A binder at this site must satisfy two kinds of chemistry at once: strand backbones that need hydrogen-bond partners, and a leucine-rich surface that needs nonpolar cover, with charged residues nearby. The target is an ATPase AAA-type core domain-containing protein from Actinomycetes, and the binder is a 63-residue minibinder. All structures, and the direction of every change in binding, are computational predictions that no measurement has confirmed.

Target sequence: MEQIGIPLDRRVEGLSGGQRAQVALTLALAKRPELLLLDEPVASLDPLARREFMQVLMGSVADGDTTVLLSSHLLGDLERVCDYLIVLQTAHVQLLGGVDELVSEHKALTGPRRDRTDVAGVAAVIRESHTDKQTTLLVRTDGPILDPAWTVHDVTLEDLVLAYLAYPAPGRAVLGVAK

Starting binder sequence: MRKLRIKDQPYVFFVLKPNLELIDRFVEAVETGKINEFFKESFELYFIDKDGDLVPVDEIEVN

In silico complex, binder last:
């Protein structure tokens, strides 16, 4: 009980959801598994409890060999503490790789409304949207975007994941670093 | 019984301490529909659900 700091006189059923998850995590890691799967473990936690859970999780696995797969829809907070991502859409991989590498391979392009053709430096168009006067593309790049008609923006992980989930294409999976 | 519904919904997995060989095997199992075999034969797998309950792998349904 001393490793997690929970007093022996407090039982699991008297703990918050975050505290219960921390106890469960400690018990699971005591078995030294190769893989730990966490399904939405922070979805019901307030922001402070979520931060505390993630701090404990990262600290608990730092010195071991356990790989953790943590499912979540809270992309913004988790991308800061996790450096690898797997995105699945109905049993098909859409994105796989290091977060920094995946994000750096993609750009948002904004320019005058036009048909999407022949943009130098673009390997694939993941999502496109149009207004009357403007075209916005989310793209995977294979070189610099030199056409001055396009304004180039970095993308967030959240924008990237949402685009790949909204426009899935079997066989389009991006297999990032560590091939 | 807790369910992991790989075939029915999207999943975004954040990975800590990535083991690339293990990740490759996981992905192959997902895409070939052999995820139950992956869980049974390859690893000590633990599931911790959104309520903080530890669920043994033999009590998880995966489709």

In the starting model, both binder strands pair with target strands, while the two helices between them add side-chain contacts. Each variant is made from, and compared with, the best design so far, called the parent.

Ile23→Pro comes out far behind in the prediction. In the binder's first helix, both residues lie against target Tyr84, but proline lacks an amide hydrogen and probably distorts the helix. Consistent with this, binder Leu22 leaves target Leu35, and binder Glu31 and Ile48 lose hydrogen bonds to the backbones of target Val93 and Leu37, respectively.

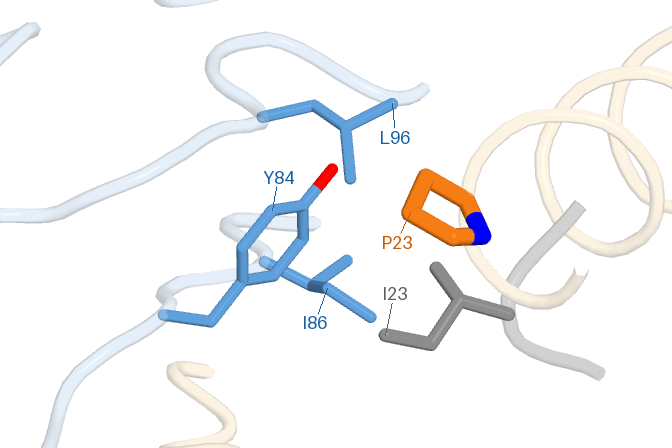
Ile23→Pro beside target Tyr84, Ile86 and Leu96, with the old side chain gray, the new one orange and target residues blue. Each close-up shows one of several predicted models, with close polar atoms joined by dashes; the description keeps to bonds found in a majority of the models.

Leu16→Met leaves the prediction essentially unchanged. At the end of the first strand, methionine keeps leucine's contacts with target Leu57, Val68 and Cys82 and also reaches Met58. This pocket seems to accept either flexible nonpolar side chain, and leucine stays.

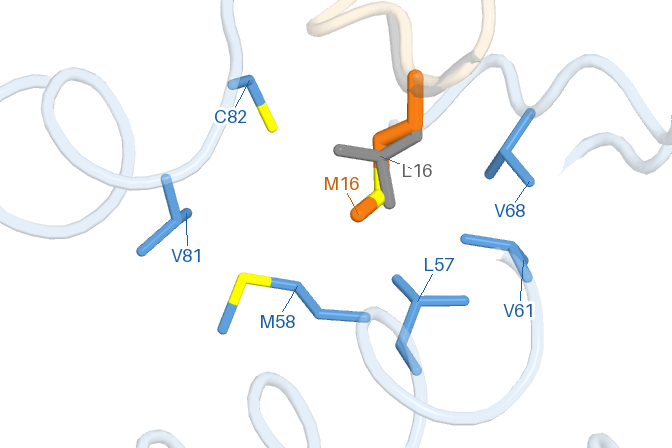
Leu16→Met among target Leu57, Met58, Val68 and Cys82.

For Phe26→Val, the predicted effect is neutral. The ring extends from the first helix onto target Leu69 and Ile86, whereas valine only grazes target Leu35 and Leu69. Binder Glu31 gains a hydrogen bond to target His92, so the lost packing may be either dispensable or offset. The swap is not kept.

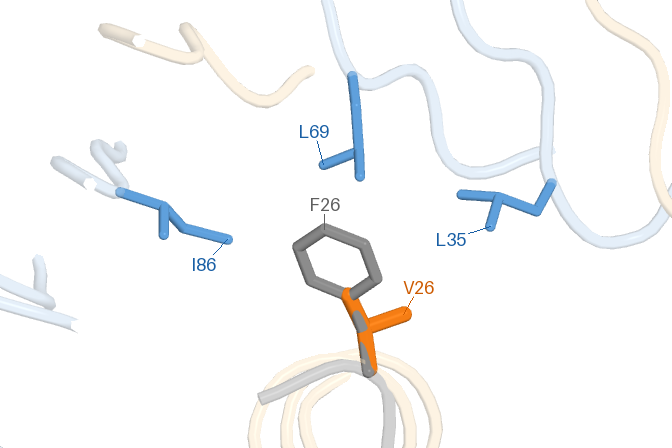
Phe26→Val near target Leu35, Leu69 and Ile86.

Ile48→Met comes out level with the parent and is set aside. In the second strand, isoleucine meets target Ala24, Leu25 and Leu38 and pairs with the backbone of Leu37 and Asp39. Methionine instead rests on target Phe53 in an altered pose. The contacts do not explain why so much rearrangement matters so little.

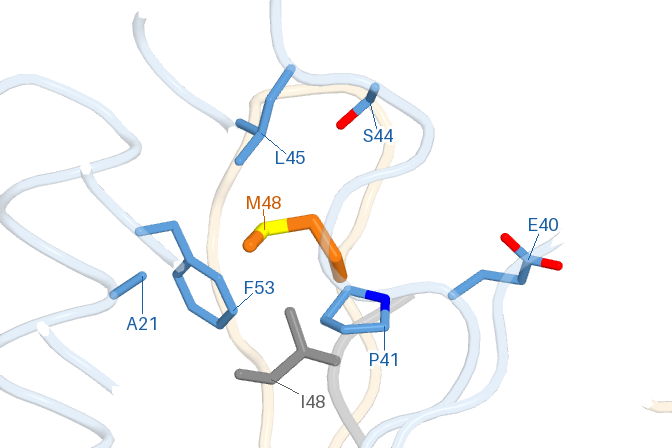
Ile48→Met near target Ala21, Pro41 and Phe53, with the old binder superimposed on the new pose.

The predicted effect of Phe13→His is strongly negative. Phenylalanine projects from the first strand among target Leu37, Leu69, Ser71 and Leu88; histidine retains most of these neighbors but trades Leu37 for Ile86. Binder Ile6 and Tyr11 also lose their backbone hydrogen bonds to target Ala91 and Leu88. A polar ring probably suits this leucine-lined space poorly, and a new salt bridge from binder Lys7 to target Asp39 appears not to compensate.

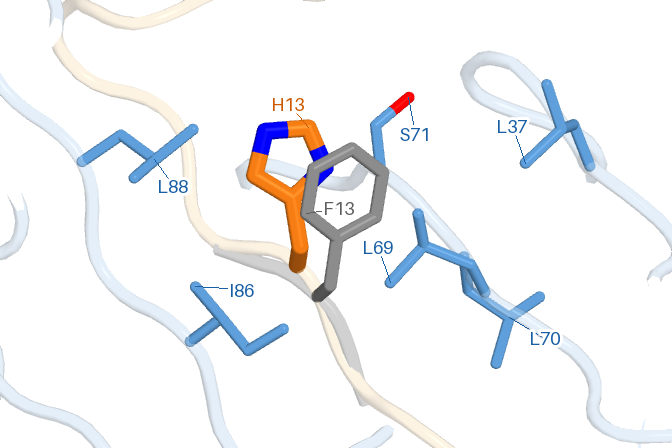
Phe13→His among target Leu37, Leu69, Ser71, Ile86 and Leu88.

Gly52→Leu makes no appreciable difference to the prediction. The loop glycine has little contact with the target, while leucine lies against target Arg20, Ala21 and Pro41. However, binder Asp53 loses its salt bridge to Arg20, so gain and loss may cancel. The starting design remains the parent.

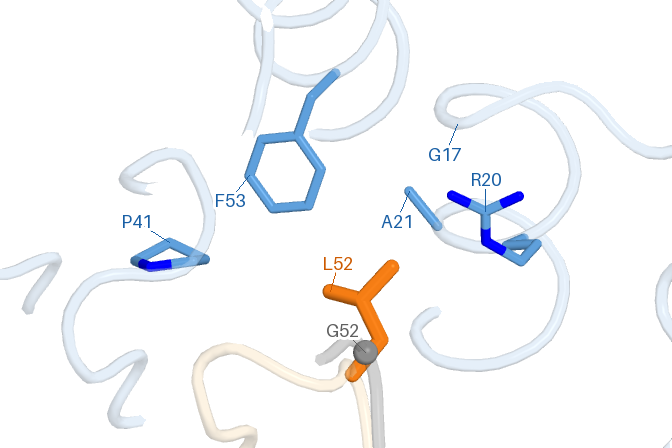
Gly52→Leu beside target Arg20, Ala21 and Pro41.

Tyr46→Glu comes out ahead in the prediction and becomes the parent. From the second strand, glutamate preserves tyrosine's contacts with target Ala28, Lys31 and Pro33 and adds a salt bridge to Lys31. Backbone pairing extends from target Leu37 to include Leu35. The likely advantage is a side chain whose methylene groups can still pack while its carboxylate complements the lysine.

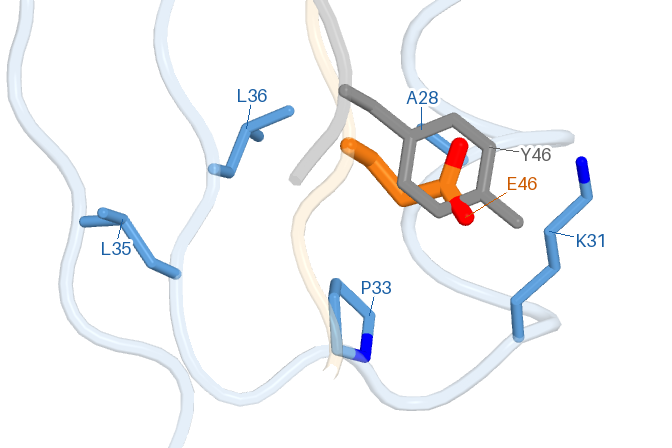
Tyr46→Glu with target Ala28, Lys31, Pro33 and Leu35.

With Tyr11→Phe, the predicted effect is negative. Either first-strand residue touches target Ser71 and pairs with the backbone of target Leu88. Elsewhere, some contacts are gained, while binder Leu20 and Lys50 part from target Ala178 and Glu40. The hydroxyl seems useful, although the local contacts do not show why.

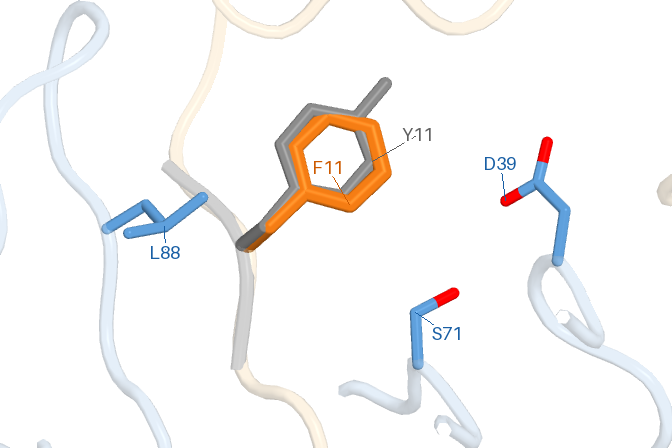
Tyr11→Phe near target Asp39, Ser71 and Leu88.

Glu46→Asp falls behind the parent in the prediction. Aspartate keeps the salt bridge to target Lys31 and the backbone pairing, but loses the packing against target Lys31 and Pro33. This suggests that charge alone is insufficient here and that glutamate's extra methylene group supplies useful reach.

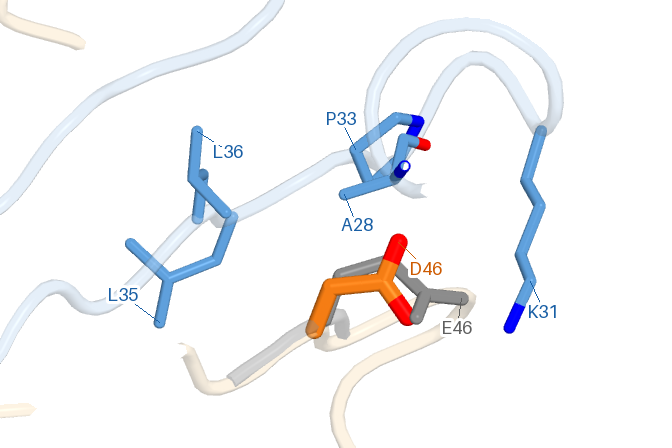
Glu46→Asp with target Ala28, Lys31 and Pro33.

The prediction is indifferent to Leu45→Val. Both side chains reach target Leu35 from the second strand, so the shorter one appears adequate for this nonpolar contact. The parent keeps leucine.

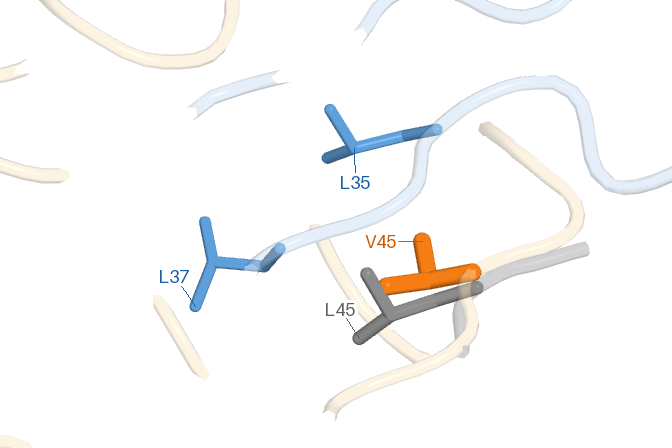
Leu45→Val beside target Leu35 and Leu37.

Val12→Ile has a neutral predicted effect and is not carried forward. This first-strand position retains its backbone hydrogen bond with target Ser72 and its contact with Leu75, while exchanging target Val87 for Val161 and Leu165. One set of nonpolar partners apparently serves as well as the other.

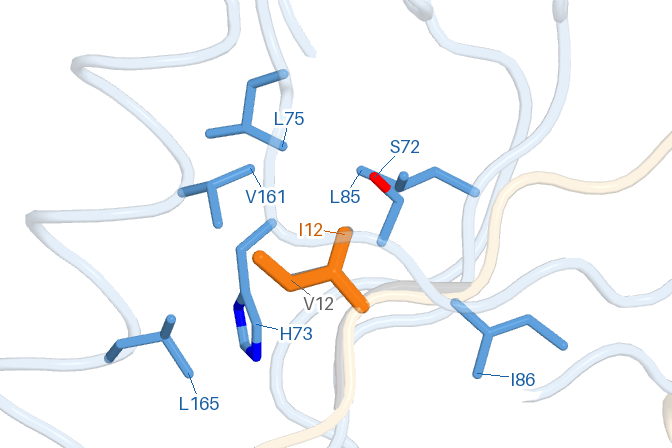
Val12→Ile among target Ser72, Leu75, Val161 and Leu165.

For Phe43→Val, the predicted effect is positive. In the loop before the second strand, phenylalanine only brushes target Glu34, whereas valine settles against both Glu34 and Leu35. Binder Leu16 and Leu22 gain contacts with target Met58 and Thr67, although binder Phe38 leaves Leu35. The compact side chain may let the loop fit more closely against the target. This variant, which also carries Glu46, becomes the parent.

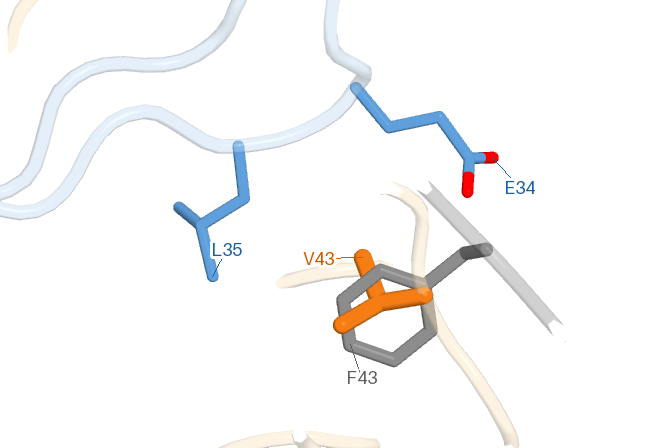
Phe43→Val beside target Glu34 and Leu35.

Asp53→Glu comes out about even with the new parent. The loop aspartate forms a salt bridge with target Arg20, while glutamate finds no lasting partner. That bridge probably contributes little, as is common for ion pairs exposed to water. Aspartate is retained.

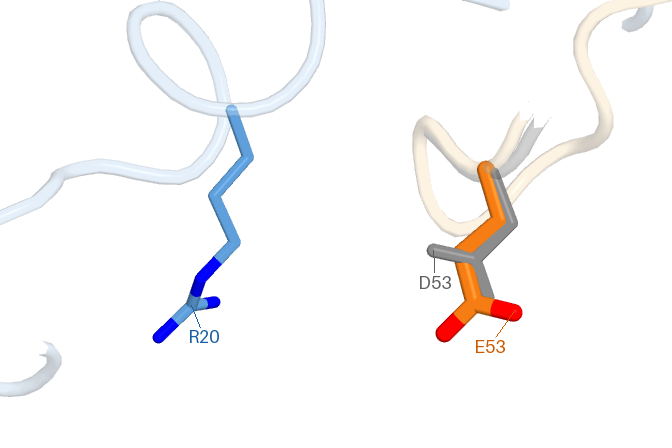
Asp53→Glu near target Arg20.

Lys7→Arg does not shift the prediction appreciably, and lysine stays. In the loop ahead of the first strand, lysine skims target Thr90 and Ala91, while arginine lies more fully on Ala91. Neither forms a salt bridge here, which may explain why the two cations are interchangeable.

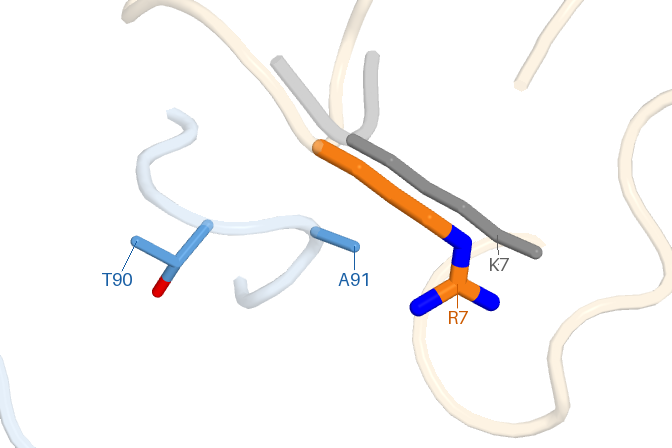
Lys7→Arg beside target Thr90 and Ala91.

Val12→Ile, now made in the parent carrying Val43, again comes out level. Isoleucine keeps the contacts with target Ser72 and Leu75 and touches Val161 in place of Val87. The added carbon seems merely to redistribute packing, and the swap is not adopted.

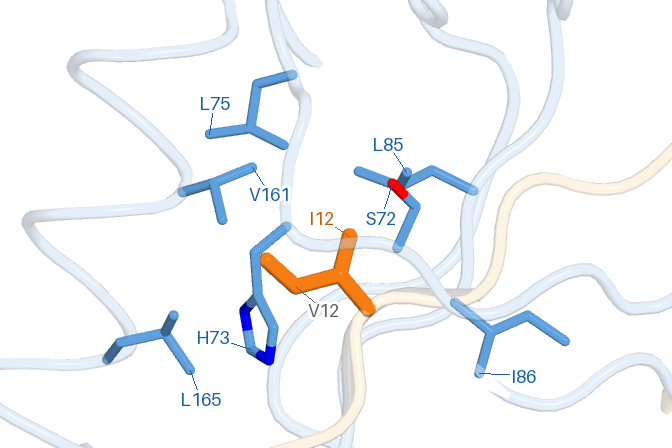
Val12→Ile with target Ser72, Leu75 and Val161.

The predicted effect of Glu44→Asp is negligible, so the parent is unchanged. Shortening this loop side chain removes a close approach to the like charge of target Glu34, while backbone hydrogen bonds to target Glu34 and Leu35 persist. The position probably contributes mainly through its backbone.

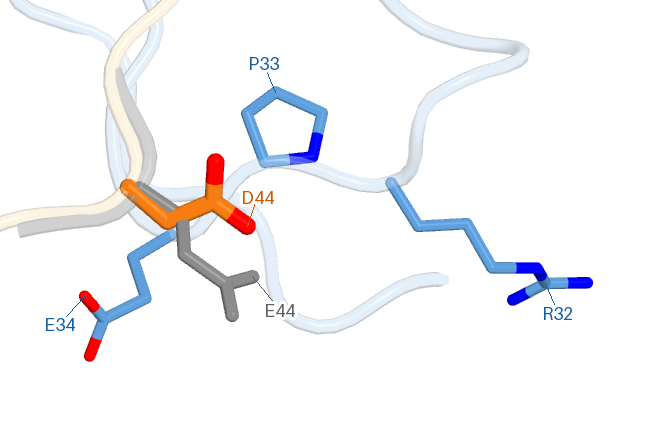
Glu44→Asp near target Arg32, Pro33 and Glu34.

Leu20→Phe comes out neither ahead nor behind in the prediction. On the first helix, leucine touches target Tyr84 and Ala178, while phenylalanine keeps only Tyr84. Placing an aromatic ring against that tyrosine offers no evident advantage, and leucine remains.

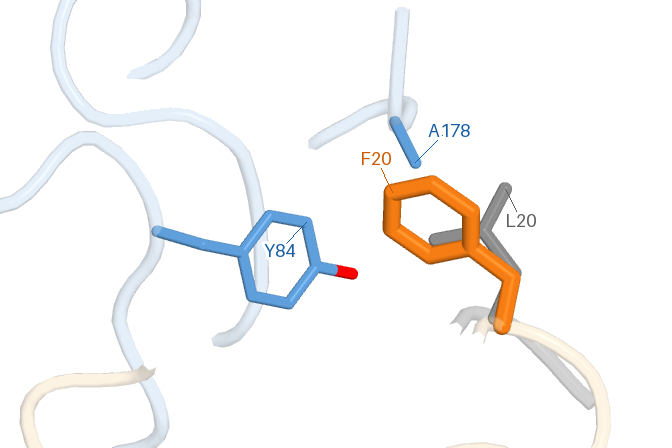
Leu20→Phe beside target Tyr84 and Ala178.

The best design overall is Phe43→Val/Tyr46→Glu, which comes out far ahead of the start in the prediction and has a confidently modelled interface.

Final binder sequence: MRKLRIKDQPYVFFVLKPNLELIDRFVEAVETGKINEFFKESVELEFIDKDGDLVPVDEIEVN

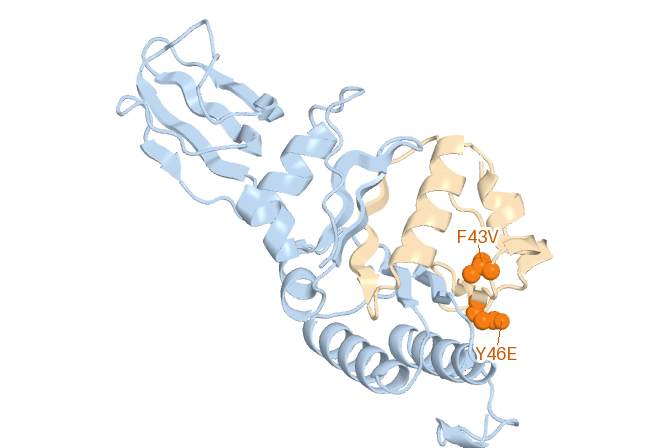
The final complex, with the target pale blue, the binder pale orange and side chains that differ from the start as orange spheres.

The predictions favor a binder that pairs its strands with the target's backbone and covers the adjoining nonpolar surface. Binder residues 11 to 16 form the center of the modelled interface, with tyrosine preferred to phenylalanine at 11, a nonpolar ring at 13, and hydrophobic side chains at 12 and 16. Binder Phe14 and Val15 also pack extensively, although neither is varied. Along the second strand and its preceding loop, the favored residues are a compact valine at 43, against target Glu34 and Leu35, and a glutamate at 46, long enough both to pack on target Lys31 and Pro33 and to pair with the lysine's charge.

The predictions argue against proline at binder position 23 in the first helix, histidine at 13, removal of the hydroxyl at 11 and a shortened acid at 46. They are tolerant of the swaps made at 7, 12, 16, 20, 26, 44, 45, 48, 52 and 53, where extra bulk or an added contact does not by itself improve predicted binding.